Antibody Fv variants against ThiS

The target is the sulfur carrier protein ThiS from Bacilli.

Target sequence: MKLIINGAEREVDGVQTIADVVAHFGLAGKPLVVEADGAVLTAEQWETADVHANMQIELVHFVGGG

Starting Fv, with heavy (H:) and light (L:) chains each numbered sequentially: VH: EVQLVESGGGLVQPGGSLRLSCAASGFNFQFRTMNWVRQAPGKGLEWVGQIQPGRVGYTTHYAESVKGRFTISRDDSKNSLYLQMNSLKTEDTAVYYCARWNSLFDGLDYWGQGTTVTVSS VL: DIVMTQTPLSLSVTPGQPASISCKSSQSLLDSDGKTLLNWVLQKPGQSPQRLIYEVSDRFSGVPDRFSGSGSGTDFTLKISRVEAEDVGVYYCMQSLGSPTFGQGTKLEIK

Predicted structure:
């Protein structure tokens, strides 16, 4: 499935939900904000929000220090 | 759509001060690391500094050329980024850009149109 | 600070011909996660800078596939397979391993 992740086109296979996308990028359990098509999703919503082709997703990972 | 709009540029004498603003829209500003980048007339790009989100303590980092003279701040309730410039020098003459950090790819993904600062006696 | 050095500083290309821009860093840009933190940025005439390539070779959405990046360690290259009029501008490499630093820029012109 083609997704737009943080402004880049990515072919991501085996994903159905936002939670699957988070896990695909190795960000499960990390301090993270997810935005999908402009909307901030709560962690409960990640498990049930289905992904679709060309969906725009922002994975905003908080990393201490610069 | 993501938009960044800088303002507050102008003419100032050496040793003076100036405050730049950047108004952000089209994204959740409070979660994003924000940067200032400048470009002297006819020259290349120079990173000035950044400020991290409130969730990680609003930590700032600066290029050596501006440390102690420039201060970056933000007001998340106004979706605004600021650059306080003190003790200005002629070499600070530049177009100043506001730019958003992309934390997944570690790069600058959106840029404003810039505001011009001229430091001249 | 990590010093980024671009060559050439200016490049004049006939439309439809390839272009190649070199960027060298003063140290390896490989991070602890195995990523190489080298970016390319384009500034078209009269415009603000815009994103082009991240992690050496990966294009942002909307960047034509005639743009390709390559390299490793300290030596990197941006190639345009067939230059078009819209490609005119100044190309900067940027590292993000430490505090961001840019190369001097390479001005691409059509002759």
């Amino acid at each position: 499935m083609k997704l737009i992740i943080n402004g880049a086109e990515r072919e991501v296979d085996g994903v159905q939900t936002i939670a699957d996308v988070v896990a695909h990028f190795g960000l499960a359990g990390k301090p993270l904000v997810v935005e999908a098509d402009g909307a901030v999703l709560t962690a409960e919503q990640w498990e049930t929000a289905d992904v679709h082709a060309n969906m725009q997703i922002e994975l905003v990972h908080f990393v201490g220090g610069g | 759509e993501v938009q960044l709009v800088e303002s507050g540029g102008g003419l100032v004498q050496p040793g003076g001060s100036l405050r730049l603003s950047c108004a952000a829209s089209g994204f959740n500003f409070q979660f994003r690391t924000m940067n200032w980048v400048r470009q002297a007339p006819g020259k290349g790009l120079e990173w000035v500094g950044q400020i991290q989100p409130g969730r990680v303590g609003y930590t700032t980092h600066y290029a050596e050329s501006v440390k102690g003279r420039f201060t970056i701040s933000r007001d998340d309730s106004k979706n605004s980024l600021y650059l306080q410039m003190n003790s200005l020098k002629t070499e600070d003459t530049a177009v100043y850009y506001c730019a958003r950090w992309n934390s997944l790819f570690d790069g600058l993904d959106y840029w404003g149109q810039g505001t011009t600062v001229t430091v001249s006696s | 600070d990590i010093v980024m050095t671009q060559t050439p500083l200016s490049l004049s290309v006939t439309p439809g011909q390839p272009a190649s821009i070199s960027c060298k860093s003063s140290q390896s840009l490989l991070d602890s996660d195995g990523k190489t933190l080298l970016n390319w940025v384009l500034q078209k005439p009269g415009q603000s800078p815009q994103r082009l390539i991240y992690e050496v070779s990966d294009r942002f959405s909307g960047v034509p596939d005639r743009f390709s990046g390559s390299g490793s360690g300290t030596d990197f290259t941006l190639k345009i397979s067939r230059v078009e009029a819209e490609d005119v501008g100044v190309y900067y490499c940027m590292q993000s391993l430490g505090s961001p630093t840019f190369g001097q820029g390479t001005k691409l012109e059509i002759k």

All structures and outcomes here are computed, so stronger and weaker describe predictions and not measured affinities.

Variant 1. With H:P53Y, the Fv is expected to be a much weaker binder than the starting design, which remains the incumbent. H:Pro53, in CDR-H2, rests against target Phe62, whereas the tyrosine variant cannot be placed reliably on ThiS. The large ring may not fit, or the loop may need proline's constrained backbone.

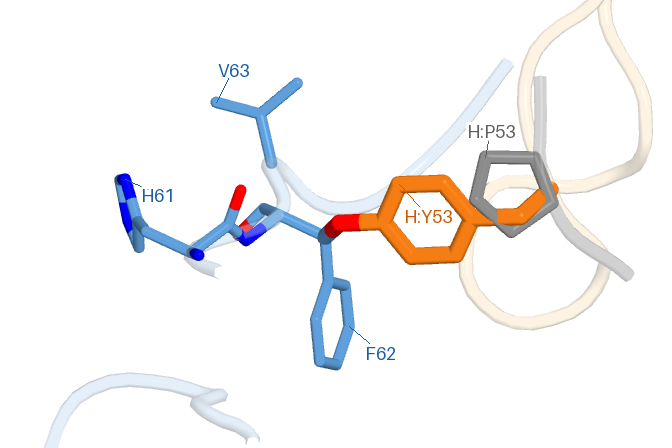
H:P53Y near target His61, Phe62 and Val63, with the old side chain gray, the new one orange and the target's residues blue. Dashes in these pictures mark polar contacts in a single prediction; some don't hold up in repeat predictions, and the text doesn't count them.

Variant 2. Combining H:P53L and H:S103L is expected to give a much weaker binder. Besides the proline's contact with target Phe62, the incumbent has a hydrogen bond from H:Ser103, in CDR-H3, to the backbone of target His61. A leucine side chain cannot make that bond, but without a dependable model of the complex, neither change can be singled out.

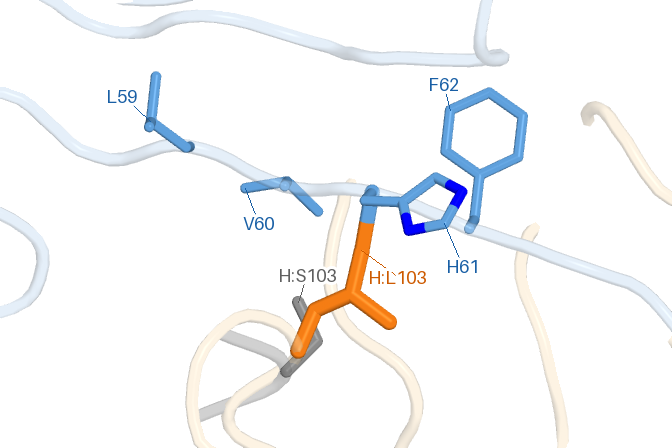
H:S103L beside target Leu59, Val60, His61 and Phe62.

Variant 3. The Fv carrying H:F31Y and H:R55M is expected to be a stronger binder and becomes the incumbent. In CDR-H1, the ring at H:31 keeps target Val33 and trades Phe62 for Val40. In CDR-H2, H:Met55 covers target Val33 and Phe62, where arginine reaches only Phe62. Framework residue L:Tyr54 also gains a hydrogen bond to target Arg10. Methionine plausibly suits the hydrophobic patch better than a charged residue, although the credit belongs to the pair.

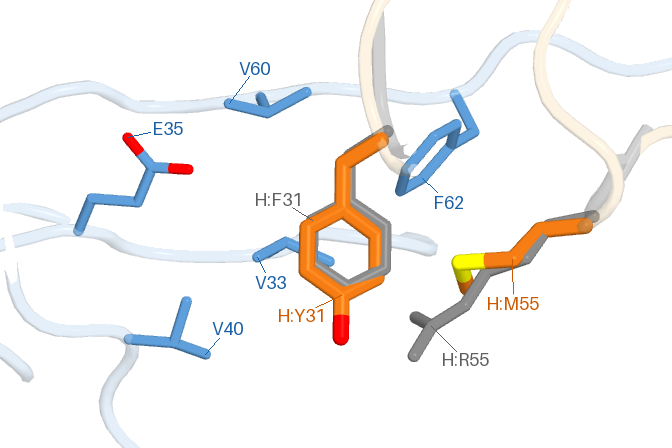
H:F31Y and H:R55M with target Val33, Glu35, Val40, Val60 and Phe62.

Variant 4. H:R32H with H:M55L is expected to yield a comparable binder, so the incumbent stays. In CDR-H1, H:Arg32 forms salt bridges with target Glu35 and Glu58 and lies against Val60. Histidine gives up the bridges but still engages these residues, hydrogen-bonding to Glu35 and touching the others. H:Leu55 keeps target Phe62 and loses Val33. Elsewhere, H:Ser103 gains a bond to the backbone of target Leu59 while L:Tyr54 loses its bond to Arg10, and the exchanges appear to balance.

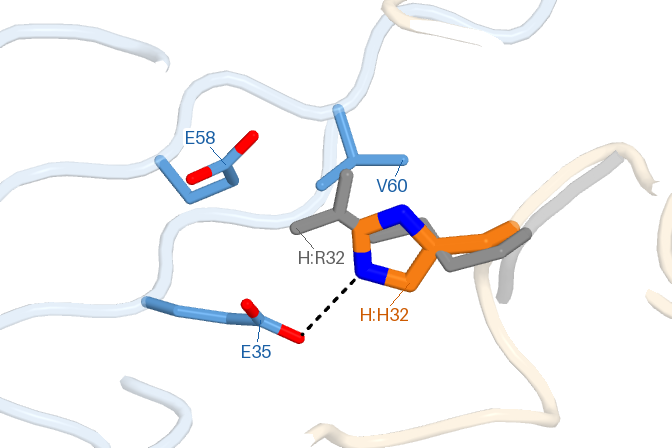
H:R32H facing target Glu35, Glu58 and Val60.

Variant 5. H:S103F alone is expected to make a much weaker binder. The ring spreads across target Leu27, Leu59, Val60 and His61, but serine's hydrogen bond to the His61 backbone disappears. Extra hydrophobic contact seems a poor substitute, perhaps because it covers a polar backbone group without supplying a partner.

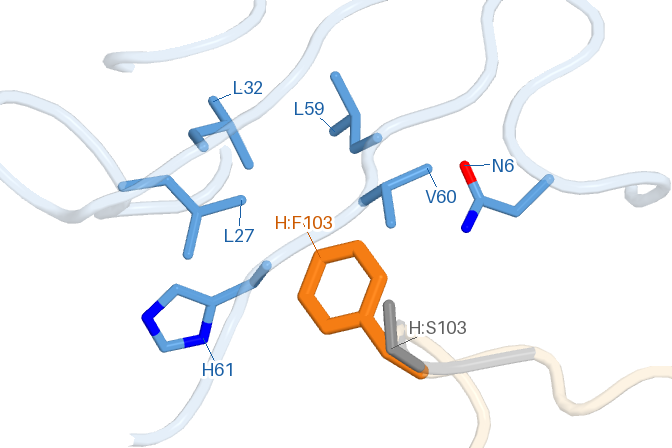
H:S103F among target Leu27, Leu59, Val60 and His61.

Variant 6. From H:R32Q and H:N102P together, a much weaker binder is expected. No trustworthy bound arrangement emerges, leaving only chemical inference. Glutamine lacks the charge that H:Arg32 offers the target glutamates. Proline has neither a polar side chain nor a backbone NH to sustain the hydrogen bonds from H:Asn102, in CDR-H3, to target Asn6.

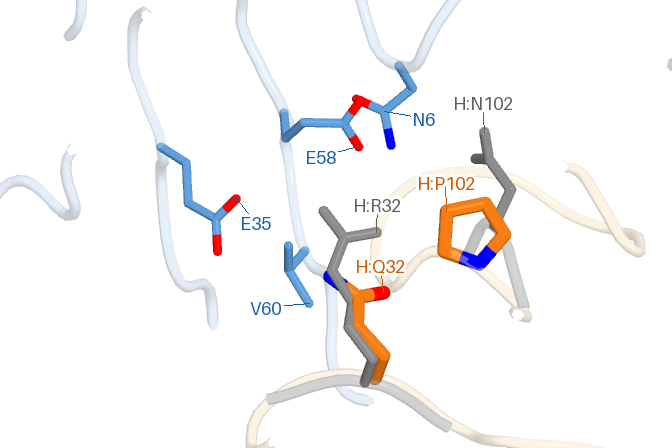
H:R32Q and H:N102P laid onto the incumbent's pose, with target Asn6, Glu35, Glu58 and Val60.

Variant 7. H:N28H is expected to give a stronger binder and is carried forward. This CDR-H1 position stays against target Glu35 and Val40, but its hydrogen bond moves from Glu35 to the backbone of Gly38. Histidine's longer reach may be the advantage. The gain comes even though H:Arg32 loses its bridge to target Glu35 and L:Tyr54 its bond to target Arg10.

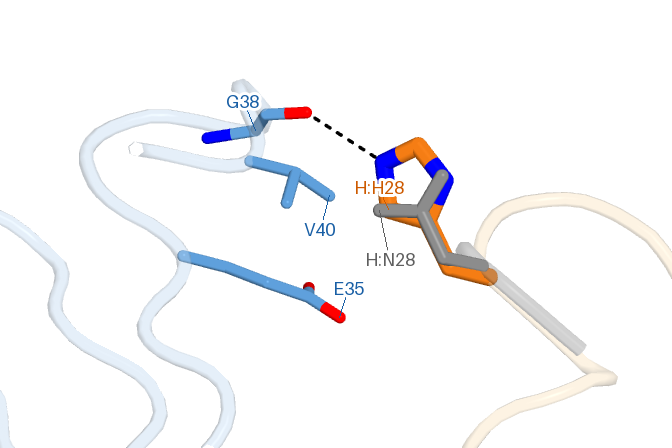
H:N28H next to target Glu35, Gly38 and Val40.

Variant 8. With H:R32K and H:G57D, the Fv is expected to be a much weaker binder than the new incumbent. Lysine still pairs with target Glu58 and leans on it, but leaves Val60. Neither glycine nor aspartate at H:57, in CDR-H2, holds a lasting target contact. The lost packing could be responsible, as could an indirect effect of replacing a flexible glycine.

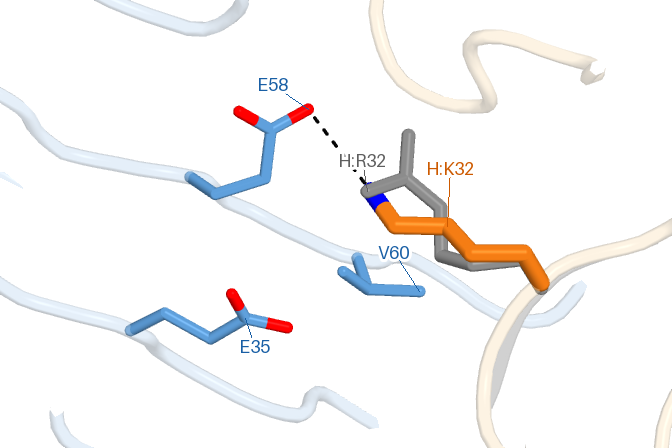
H:R32K with target Glu35, Glu58 and Val60.

Variant 9. A much weaker binder is expected from H:V56Q plus H:S103L. Glutamine preserves the contact of H:Val56, in CDR-H2, with target Phe62. H:Leu103 lies against target Val60 and His61 but forfeits serine's hydrogen bonding to His61. The resemblance to variant 5 points toward H:103, though a polar residue beside Phe62 may also carry a cost.

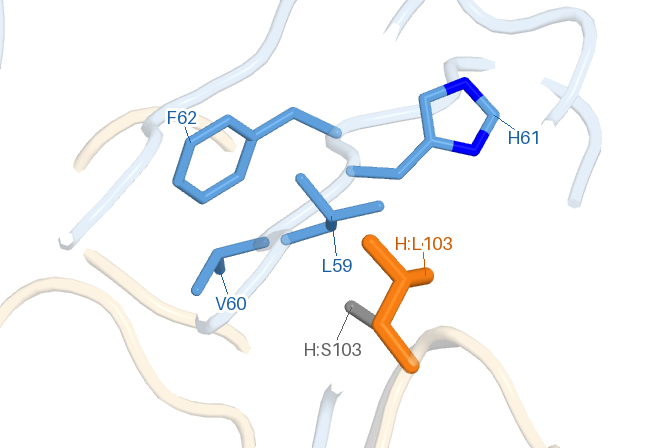
H:S103L alongside target Leu59, Val60, His61 and Phe62.

Variant 10. Pairing H:V56I with H:F105V is expected to produce a much weaker binder. Isoleucine meets target Phe62 just as valine does. In CDR-H3, however, H:Phe105 lies over target Asn6 and Ala8, while H:Val105 only grazes Arg10. The short, branched side chain probably cannot cover the same surface, although its effect is not isolated.

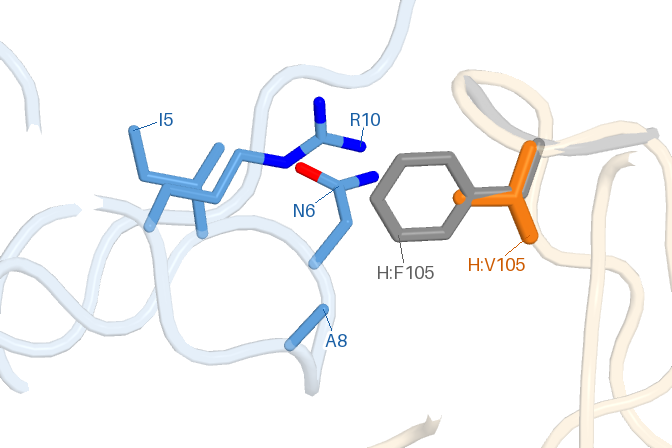
H:F105V near target Ile5, Asn6, Ala8 and Arg10.

Variant 11. The Fv with H:M55L and H:N102S is expected to be a much weaker binder. Leucine again holds target Phe62 without Val33. H:Asn102 bonds to both the side chain and backbone of target Asn6, whereas serine manages only a backbone hydrogen bond. Added packing by H:Tyr31, H:Ser103 and H:Leu104 does not compensate. Since H:M55L is tolerated in variant 4, albeit in different company, suspicion falls more on the serine.

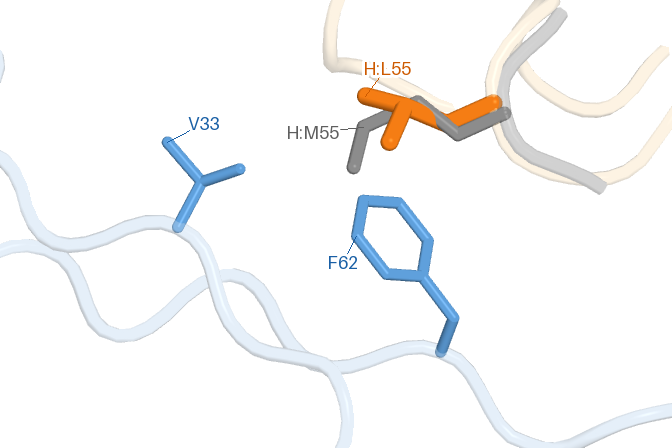
H:M55L beside target Val33 and Phe62.

Variant 12. On its own, H:R32K is expected to make a much weaker binder. The salt bridge to target Glu58 survives, but the Val60 contact is gone, so positive charge alone appears insufficient. Arginine and the histidine of variant 4 both have flat end groups and both reach Val60, suggesting that shape and packing matter here.

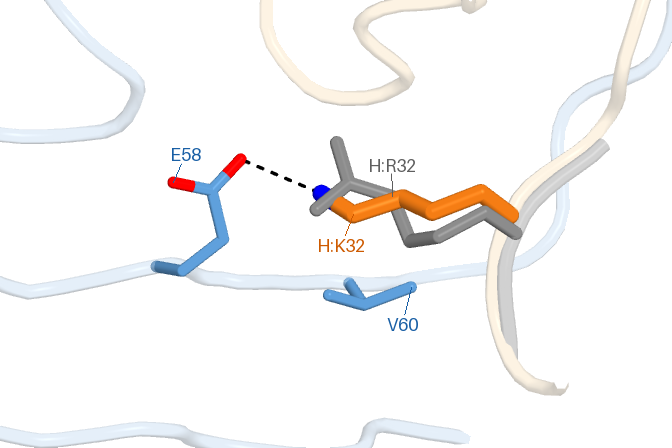
H:R32K facing target Glu58 and Val60.

Variant 13. H:R100K, in CDR-H3, is expected to give a much weaker binder. Arginine forms a salt bridge with target Glu58, while lysine finds no stable partner on ThiS. H:Arg32 regains its bridge to target Glu35, and H:Asp109 no longer sits near the like charge of Glu58, yet neither offsets the loss. Arginine's reach and broad guanidinium group are probably needed.

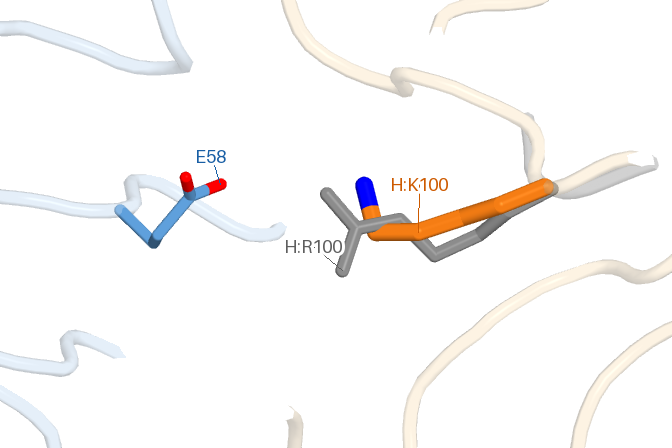
H:R100K with target Glu58.

Variant 14. Together, H:H28N and H:N102Q are expected to yield a weaker binder. The reversion at H:28 restores the hydrogen bond to target Glu35 but gives up Gly38 and Val40. H:Gln102 touches target Asn6 and bonds to it and to Glu58, but misses the Asn6 backbone. Undoing variant 7 could account for the decline, so the cost of glutamine is uncertain.

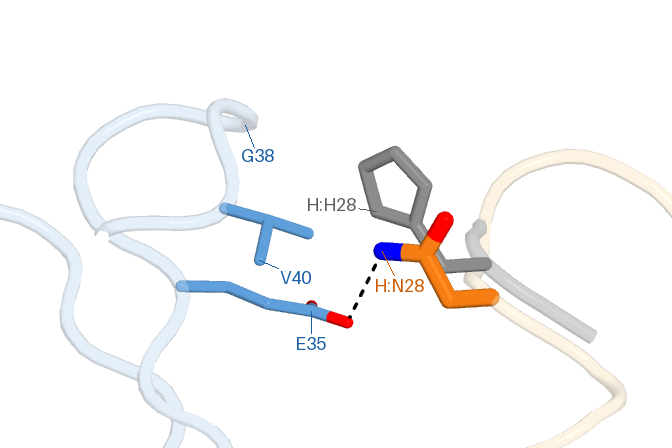
H:H28N near target Glu35, Gly38 and Val40.

Variant 15. With H:F105M, a weaker binder is expected. Methionine stays on target Asn6 but loses Ala8, and a renewed bond from L:Tyr54 to target Arg10 does not make up the difference. As with valine in variant 10, the replacement seems to cover this surface less well than a broad aromatic ring.

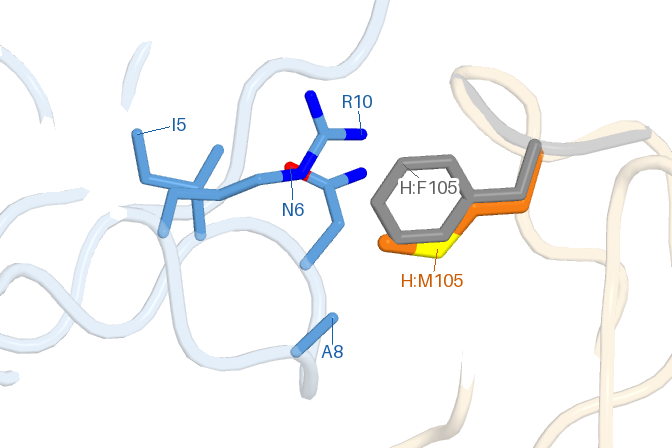
H:F105M beside target Ile5, Asn6, Ala8 and Arg10.

Variant 16. H:G57Q combined with H:L104H is expected to make a much weaker binder. H:57 still has no persistent target contact. In CDR-H3, histidine touches target Asn6 and Phe25 as leucine does, while L:Tyr54 loses target Ala8 and CDR-H1 gains some contact. These shifts do not readily explain so large a drop; a polar ring may be ill suited beside Phe25.

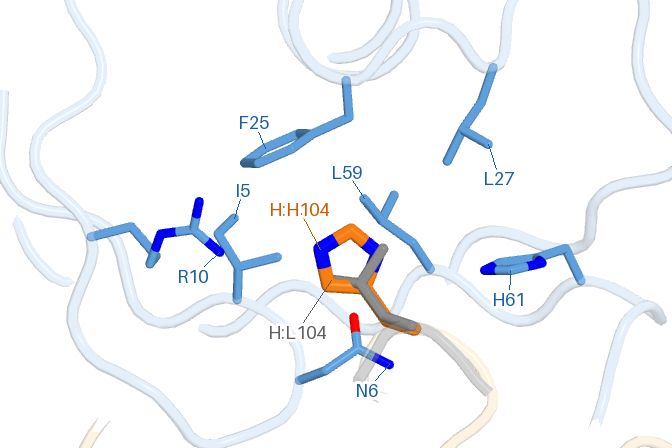
H:L104H among target Asn6, Phe25, Leu27 and Leu59.

Variant 17. The single change H:L104T is expected to give a much weaker binder. The incumbent's leucine nestles against target Asn6 and Phe25, but the threonine variant has no reliably modelled binding mode. Being shorter and more polar, threonine probably fails to fill this partly hydrophobic site.

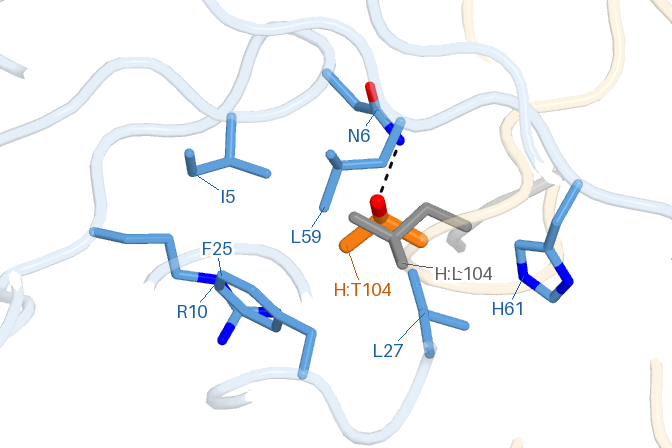
H:L104T with target Asn6, Phe25, Leu27 and Leu59.

Variant 18. With H:G54S and H:G107L, the Fv is expected to be a stronger binder and replaces the incumbent. Neither position, in CDR-H2 and CDR-H3 respectively, holds a consistent target contact before or after, and the only addition is H:Ser103 settling against target His61. The contacts leave the gain largely unexplained. Replacing glycines may steady the loops, but the two contributions cannot be separated.

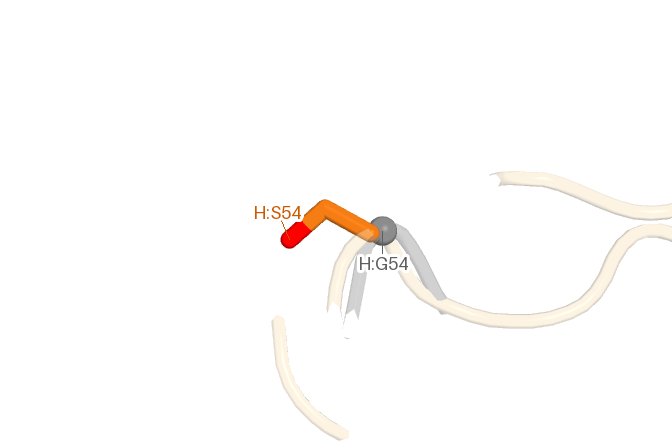
H:G54S, with no target residue close enough to be drawn.

The best design overall is variant 18, which carries H:N28H, H:F31Y, H:G54S, H:R55M and H:G107L. Its interface is confidently modelled, and it is expected to be a much stronger binder than the starting Fv.

Final sequence: VH: EVQLVESGGGLVQPGGSLRLSCAASGFHFQYRTMNWVRQAPGKGLEWVGQIQPSMVGYTTHYAESVKGRFTISRDDSKNSLYLQMNSLKTEDTAVYYCARWNSLFDLLDYWGQGTTVTVSS VL: DIVMTQTPLSLSVTPGQPASISCKSSQSLLDSDGKTLLNWVLQKPGQSPQRLIYEVSDRFSGVPDRFSGSGSGTDFTLKISRVEAEDVGVYYCMQSLGSPTFGQGTKLEIK

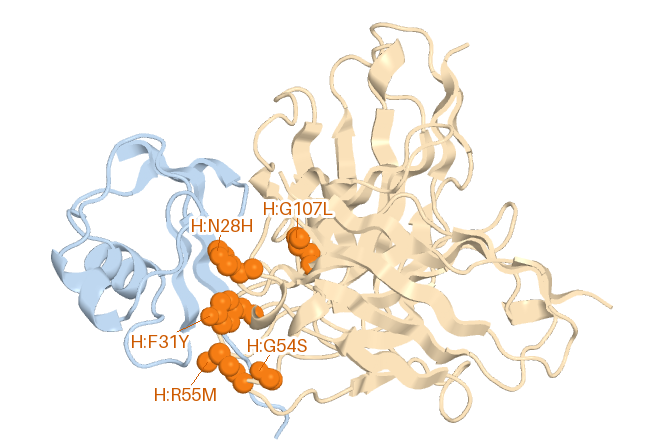
The whole final complex, with ThiS pale blue, the Fv pale orange and the side chains that differ from the start as orange spheres.

Against ThiS, the predictions favor a CDR-H3 that combines precise polar contacts with hydrophobic cover. That means arginine at H:100 for target Glu58, asparagine at H:102 for Asn6, and a small serine at H:103 for the His61 backbone. Beside them, leucine at H:104 meets target Asn6, Phe25 and Leu59, and phenylalanine at H:105 spans Asn6 and Ala8. The unchanged light chain adds L:Tyr54 on target Ala8, with L:Phe60 and L:Ser61 at Gly7.

In CDR-H1, they favor histidine at H:28 against target Glu35 and Val40, an aromatic ring at H:31 over Val33 and Val40, and a residue at H:32 that reaches both Glu58 and Val60. Target Phe62 is served by the nonpolar H:Pro53, H:Met55 and H:Val56, while H:Ser54 and H:Leu107 are favored as a pair, apparently indirectly. The predictions argue against lysine at H:32 or H:100, bulky residues at H:53 or H:103, polar replacements at H:104 and loss of the ring at H:105.